# Shaping an antibody Fv against a Synechococcales Hfq-related protein

The surface this Fv covers, on an Hfq-related domain-containing protein from Synechococcales, is a patch of strands with exposed aliphatic side chains. Around it lie a loop rich in serine and aspartate, a few basic residues and the C-terminal tail.

Target sequence: MEPSSFDPSLPSIRLLQTWIREKKILSLELSEGRRLIGVLIWQDQHCLALQPSDSDDPVLISRSAMLLVRPLPRGL

Starting Fv: VH: QVQLQESGPGLVKPSQTLSLTCSFSGFSLTYLNGSNGWIRQPSGKGLEWLAYISYIDDKAYNPSLKSRLTISKDTSKNQVSLKITSVTAADTAVYFCARIKPVQITYWGQGTLVTVSS VL: DIQMTQSTSSLSASVGDRVTITCRASQRIYGYLAWYQQKPGKAVKLLIYYSDHLRSGVPSRFSGSGSGTDYTLTISSLQQEDFATYFCQQSYTDSYTFGQGTKLEIK

Predicted complex (target, then binder):
């Protein structure tokens, strides 16, 4: 089989797409202890694009570098 | 490189309206998940947030001052403005504009002093 | 409104010292706590956000910790340029509130 491309029907992909649409503030744990906070802009088969909280410049995050992604709680 | 520059009157008489403008460079007011707003510091006192406006025109005002505050933005000029009505000596402060991102204030202006005096 | 209290208004220290500045919130703020550095005549700088995330470009001698209502900024080895006023800020609610500040002075 050819290398698999992006499968938008996967539950993880759907959840990430919902968070992109809702502009959720996310906490990301990456390999080597790197941590980021920001809002996802888009995703493709290899990467997530994050708008980090500490910059107006977006960053690309390799899917293989992600350990944990979760929304931050919000105040009222 | 991001820069924020306050512009204000310096001196305002009591009961008048104080108008402030912040000009931004190095980013657009339409950038995703950003807000811009105002914070003040009266002499010898703590910092007090005033108002902010988001990239989609959501506004928030300090509840203790809300009846006197109006925030607006002009995306074509990349500017955010604040008006404070019916000023008194208690409104004498250094006024900072700010770039607000989720969970923090990312950039601050240098501040502009406004003195309310008869 | 959430009150932010920095119980120490002024702190004396020497170059090379380890310095700890504390901040207490009047209710839980779930890590929505930032630390800022203020020097006369200069723009306020963001150091730490979300309690313990170091802003890009800030020296690694700065660190943050805490949870619930109690938060701490630590400078592991104080440098000459670190003498400034430090204040905390909560962003858990839309009504941002600030600590009164702690002035770090040369001993």

The structures and binding effects here come from a prediction model, so treat them as plausible estimates and not as measurements. Numbering runs sequentially along each chain, with no antibody scheme. Each mutant is built on the best design so far, the incumbent, and compared with it.

## The central patch and the edge of the tail

Heavy-chain P102->Y and Q104->L, together with light-chain Y50->N, make predicted binding far weaker. In the incumbent, the proline rests on target I25, the glutamine hydrogen-bonds to the backbone of target S53, and the tyrosine covers target I37 and L72. Leucine cannot make that side-chain bond and asparagine offers less nonpolar surface, but the mutant has no reliable pose to show which matters.

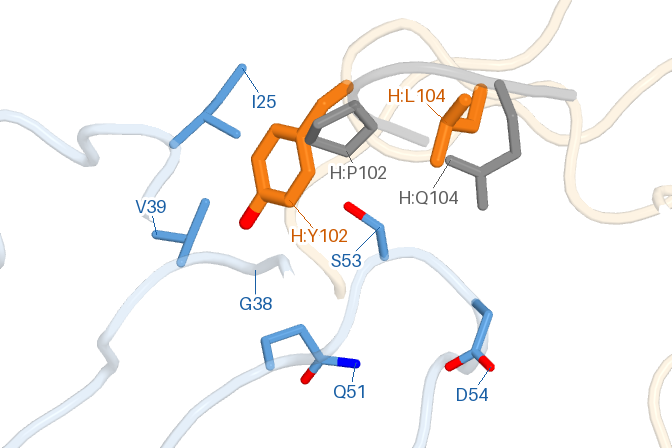
Heavy-chain P102->Y and Q104->L are overlaid on the earlier pose near target I25, V39 and S53, with old side chains gray, new ones orange and target residues blue. In every panel, a dashed line is a polar contact in that particular model; the text follows the consensus of the predictions, so the two can differ.

With heavy-chain Y31->V and light-chain Y32->F and Y49->W, predicted binding is again far weaker. The original tyrosines meet target D56, P73, and I37 plus D54, respectively. Phenylalanine lacks the hydroxyl that can bond to the target P73 backbone, and tryptophan may crowd its site. Both explanations are inferences, since the model cannot place this mutant with confidence.

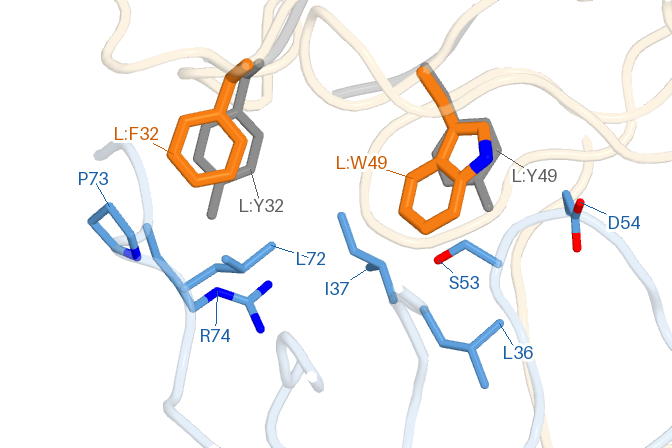
Light-chain Y32->F and Y49->W are overlaid on the earlier pose beside target I37, D54, L72 and P73.

## Around target K23 and the acidic loop

Heavy-chain G34->K and I56->D give stronger predicted binding, and this mutant becomes the incumbent. Neither original residue has a stable contact. The new aspartate forms a salt bridge with target K23, while the lysine finds no steady partner. Heavy-chain K101 also gains hydrogen bonds to the backbone of target P52 and S55. The charge pairing plausibly helps, though the changes are not tested separately.

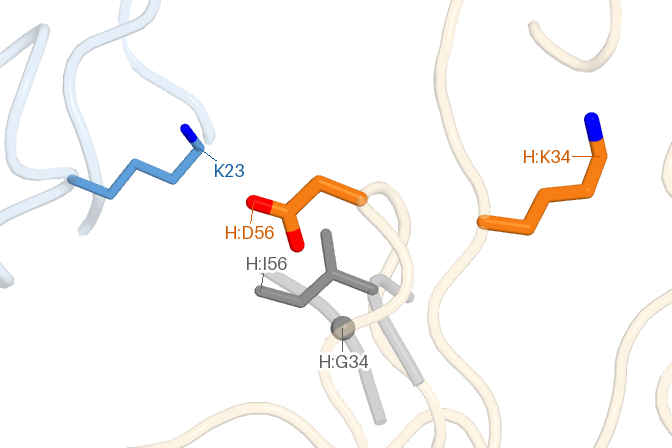
Heavy-chain I56->D and G34->K are shown with target K23.

Heavy-chain Y31->T alone weakens predicted binding. The tyrosine has no persistent contact in this incumbent, and threonine only grazes target Q51. The cost may be indirect: heavy-chain D56 loses its salt bridge to target K23, and heavy-chain R99 and P102 lose some packing.

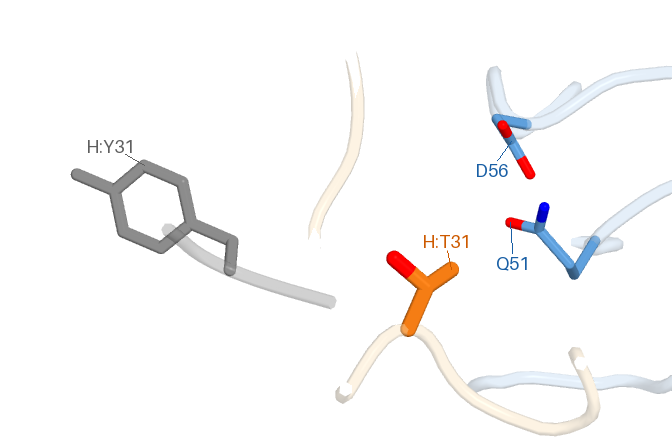
Heavy-chain Y31->T is shown near target Q51 and D56, with the old binder overlaid on the new pose.

Pairing heavy-chain V103->Y with light-chain Y49->K leaves predicted binding far weaker. The valine sits against target I25, and the framework tyrosine lies across target I37, S53 and D54. No dependable pose emerges for the mutant. A bulky ring may not fit the valine's space, and lysine may replace a flat packing surface poorly, even beside an aspartate.

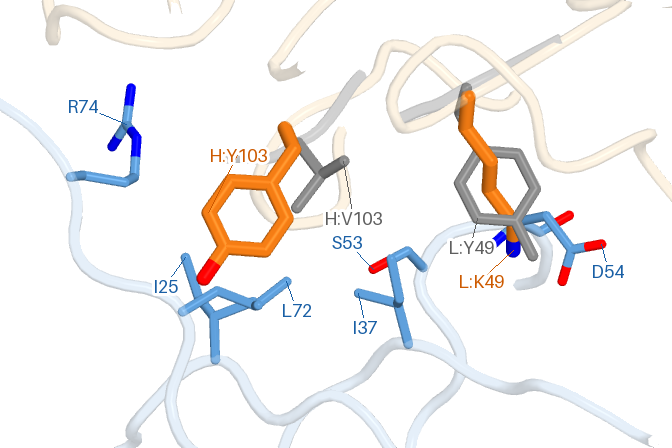
Heavy-chain V103->Y and light-chain Y49->K are overlaid on the earlier pose near target I25, I37, S53 and D54.

Predicted binding is weaker with heavy-chain Y55->K, D56->T and R99->K. Position 55 makes no steady contact either way, and threonine gives up the bridge to target K23. Lysine at 99 keeps the salt bridge to target D56 but loses arginine's packing against it, so conserving a charge does not conserve every interaction.

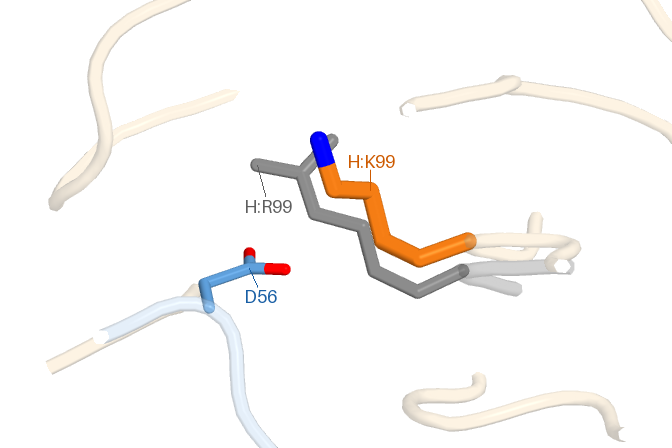
Heavy-chain R99->K is shown with target D56.

## The strand faces and neighboring loops

Heavy-chain N33->F with light-chain H53->L strengthens predicted binding, and both changes carry forward. The asparagine has no steady contact in the incumbent, whereas phenylalanine lies against target K23, V39 and Q51. The leucine keeps histidine's contacts with target R35 and I37. Better nonpolar burial is a likely reason, since even lysine, glutamine and arginine offer hydrocarbon stems to pack against, but either change could contribute.

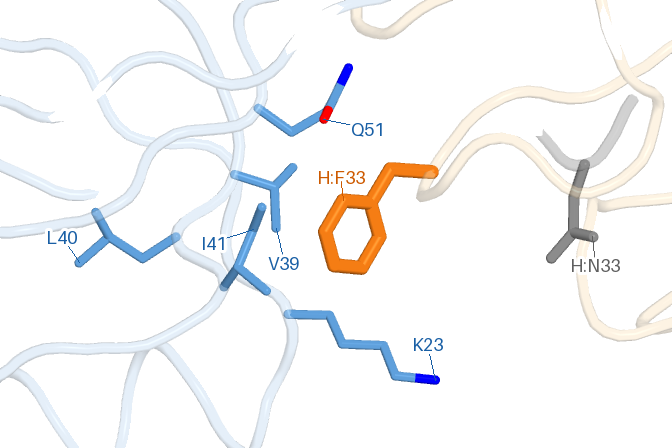
Heavy-chain N33->F is shown among target K23, V39, I41 and Q51, with the old binder overlaid on the new pose.

Combining heavy-chain F33->Y and light-chain Y92->M makes predicted binding far weaker. The ring at 33 keeps the same neighbors. Light-chain Y92 lies along target P73, R74 and G75, with its backbone hydrogen-bonded to the latter two, while methionine retains only the P73 contact. A looser hold on the tail is the visible loss, although burying a new hydroxyl at 33 could also cost something.

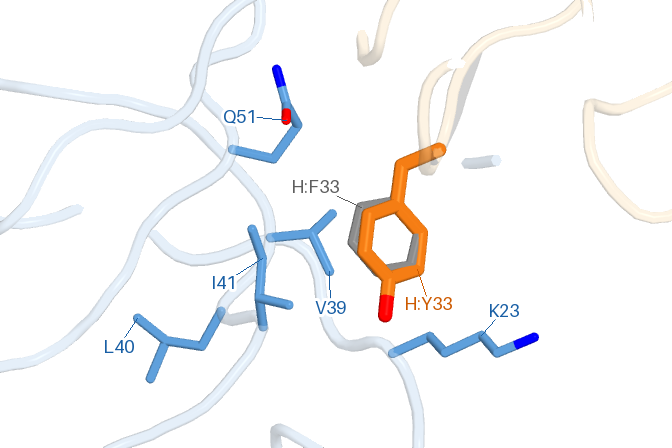
Heavy-chain F33->Y is shown among target K23, V39, I41 and Q51.

Heavy-chain K101->G yields stronger predicted binding and a new incumbent. It gives up a salt bridge to target D56 and most of its contact with target S53. In exchange, heavy-chain F27 reaches target D56, and heavy-chain K34 packs against target Q51 and bonds to the P52 backbone. Removing the long side chain may let CDR-H1 settle against the loop.

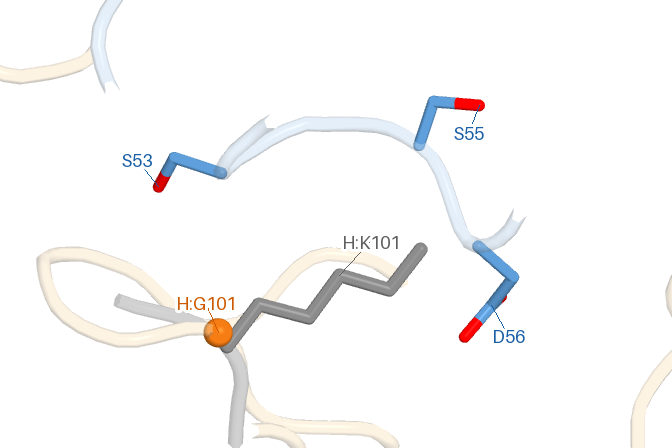
Heavy-chain K101->G is shown beside target S53, S55 and D56.

## CDR-L1 and CDR-H1

Light-chain Y30->S leaves predicted binding about the same, so the incumbent stays. Tyrosine packs against target P73, which serine only brushes, and light-chain Y92 regains a backbone bond with target G75. The ring at 30 appears dispensable.

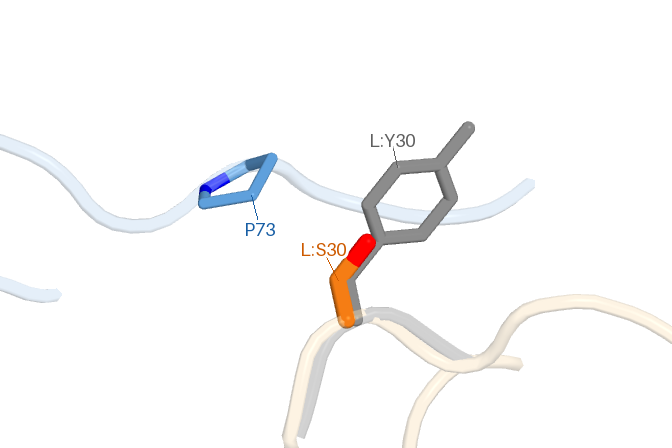
Light-chain Y30->S is shown with target P73.

The mutant with heavy-chain Y31->L and F33->W has weaker predicted binding. Leucine keeps the contact with target D56 and adds Q51. Tryptophan stays on target V39, reaches I25 and bonds to the K23 backbone, but gives up phenylalanine's packing against K23 and Q51. Heavy-chain L32 also leaves target I41. The larger ring may displace the loop at a cost that new polar contacts do not repay.

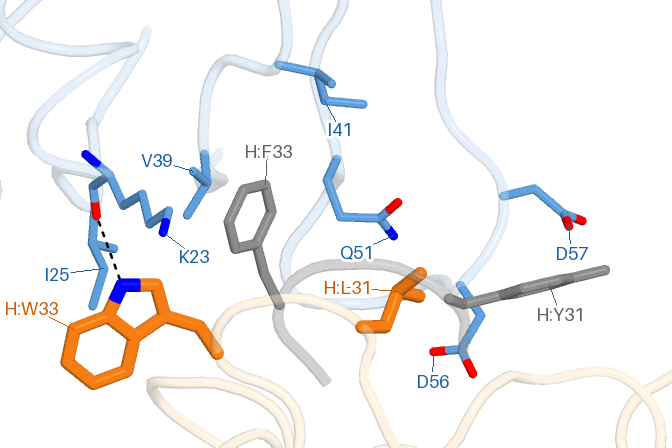
Heavy-chain F33->W and Y31->L are shown with target K23, I25, V39, Q51 and D56.

Heavy-chain L32->S plus Q104->G also weakens predicted binding. The leucine covers target I41 and bonds through its backbone to target Q51, while the glutamine bonds to both the side chain and backbone of target S53. Neither replacement holds a contact. Heavy-chain K34 gains a salt bridge to target D56, apparently too little compensation.

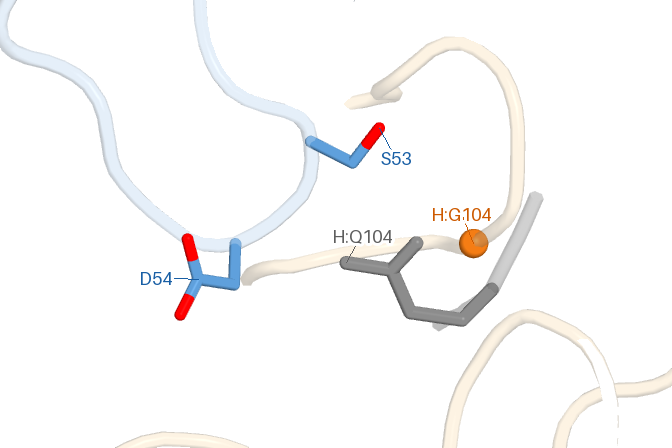
Heavy-chain Q104->G is shown beside target S53 and D54.

Heavy-chain Y31->T with light-chain Y30->S and Y32->W makes predicted binding stronger, and all three enter the incumbent. Threonine keeps the contact with target D56, and serine just skims target P73. Tryptophan preserves tyrosine's packing along target L72, P73 and R74 and its bond to the P73 backbone, while extending to I25. The salt bridge from heavy-chain D56 to target K23 also returns.

The indole, a broader ring that still donates a hydrogen bond, is an attractive explanation, but it is never tested alone. The threonine, unfavorable by itself earlier, may also behave differently in this altered loop.

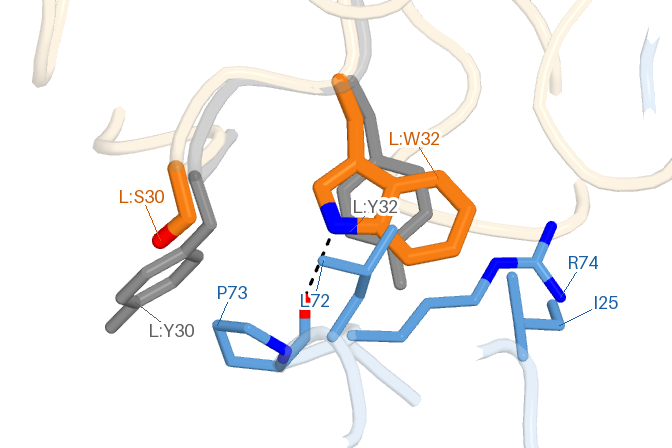
Light-chain Y32->W and Y30->S are shown with target I25, L72, P73 and R74.

## CDR-L2, CDR-L3 and the tip of CDR-H3

With light-chain L53->E and Y92->K, predicted binding is weaker. Glutamate keeps leucine's neighbors and adds a salt bridge to target R35. Lysine touches only target G75, losing the R74 packing and the backbone bonds to the tail. As with methionine, removing this aromatic ring seems to loosen the tail, and a positive charge near target R74 may add to the cost.

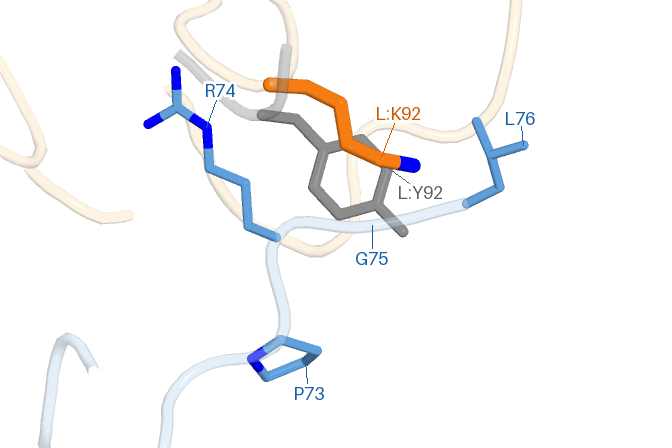
Light-chain Y92->K is shown along target P73, R74, G75 and L76.

Heavy-chain P102->T and light-chain R55->Q make little difference to predicted binding and are not kept. Threonine stays on target I25 and trades proline's packing against S53 for hydrogen bonds, which may only replace bonds to water. Light-chain position 55 hardly reaches target D54 with either side chain.

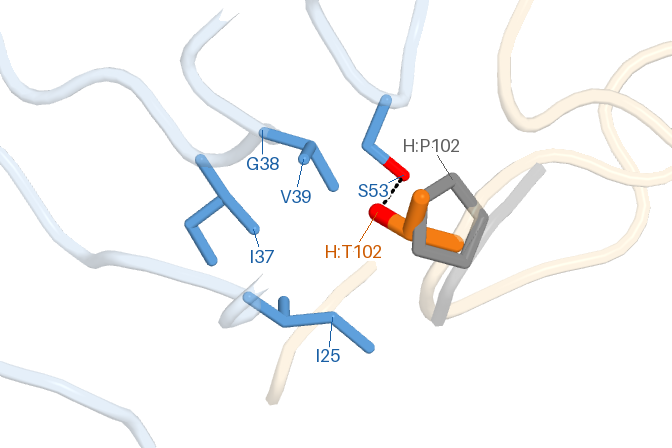
Heavy-chain P102->T is shown near target I25, V39 and S53.

For heavy-chain P102->L, predicted binding is likewise about unchanged, and proline stays. Leucine keeps target I25 and S53 and adds G38 and V39, but heavy-chain Y55 and D56 lose their polar contacts with target K23. The gains and losses may cancel.

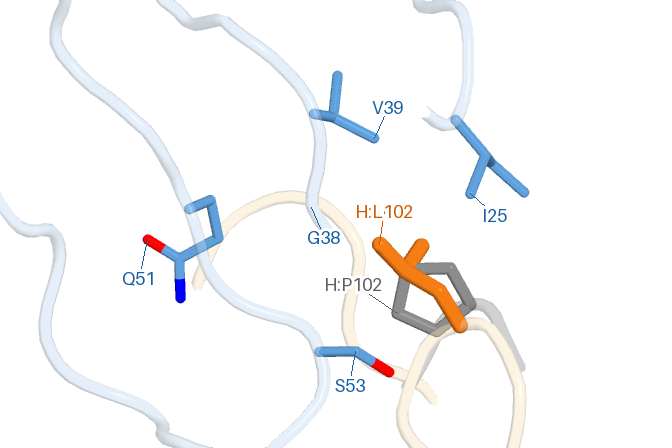
Heavy-chain P102->L is shown near target I25, G38, V39 and S53.

## CDR-L3 and the heavy-chain rim

Heavy-chain Y55->G with light-chain T93->Y and Y96->F gives weaker predicted binding. The new tyrosine keeps threonine's contact with target G75, adds L76 and bonds through its backbone to R74, while phenylalanine loses a marginal touch on target R74. Glycine removes the hydrogen bond to target K23, and heavy-chain T31 and L32 lose their packing. The heavy-chain losses may outweigh the extra tail coverage.

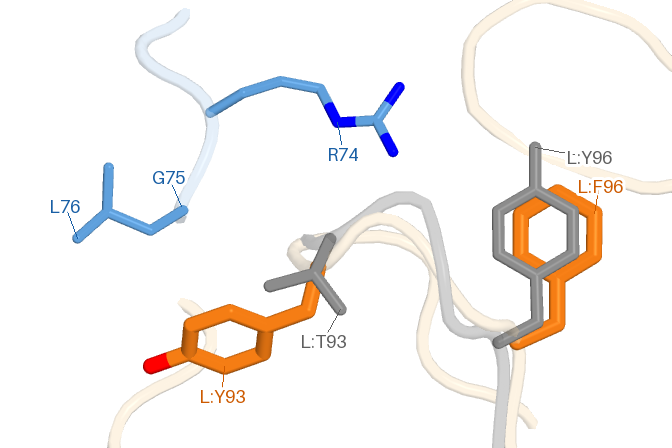
Light-chain T93->Y and Y96->F are shown with target R74, G75 and L76.

Predicted binding holds roughly level with heavy-chain T31->V and light-chain S91->D, so neither is adopted. Threonine packs against target D56, whereas valine only brushes it and target Q51. Light-chain 91 bonds to target R74 through its backbone in both designs, and the aspartate forms no salt bridge, which may explain why its charge adds nothing evident.

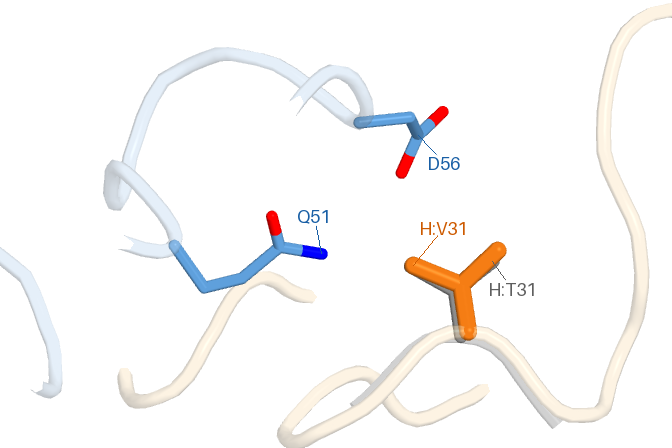
Heavy-chain T31->V is shown with target Q51 and D56.

## The whole interface

The best design carries heavy-chain Y31->T, N33->F, G34->K, I56->D and K101->G, with light-chain Y30->S, Y32->W and H53->L. Its predicted binding is far stronger than that of the starting Fv, and its interface is modelled with confidence.

Its sequence: VH: QVQLQESGPGLVKPSQTLSLTCSFSGFSLTTLFKSNGWIRQPSGKGLEWLAYISYDDDKAYNPSLKSRLTISKDTSKNQVSLKITSVTAADTAVYFCARIGPVQITYWGQGTLVTVSS VL: DIQMTQSTSSLSASVGDRVTITCRASQRISGWLAWYQQKPGKAVKLLIYYSDLLRSGVPSRFSGSGSGTDYTLTISSLQQEDFATYFCQQSYTDSYTFGQGTKLEIK

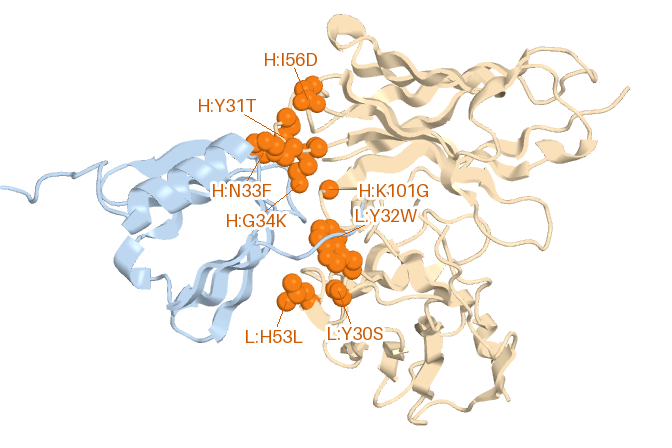
The whole complex is shown with the target pale blue, the binder pale orange and side chains that differ from the start as orange spheres.

The predictions favor nonpolar cover over the strands: heavy-chain F33 on target V39, heavy-chain L32 on target I41, and heavy-chain V103 with light-chain Y50 and L53 on target I37. Along the target's tail they favor aromatics, with a hydrogen-bonding tryptophan at light-chain 32 and tyrosine at light-chain 92.

Around that core, the preferred design matches polar partners. Heavy-chain K34, R99 and Q104 and light-chain Y49 hold the target's loop from P52 to D56. Heavy-chain Y55 and D56 meet target K23, and light-chain D52 and D94 pair with target R35 and R74, respectively. Glycine is favored over lysine at heavy-chain 101, while heavy-chain 102 accepts proline, threonine or leucine and light-chain 30 needs no ring.

The predictions argue against removing the ring at light-chain 92, replacing light-chain Y49 or heavy-chain Q104, and enlarging heavy-chain F33, although each warning rests on mutants with several changes. They also discourage trading established packing and backbone hydrogen bonds for an extra salt bridge.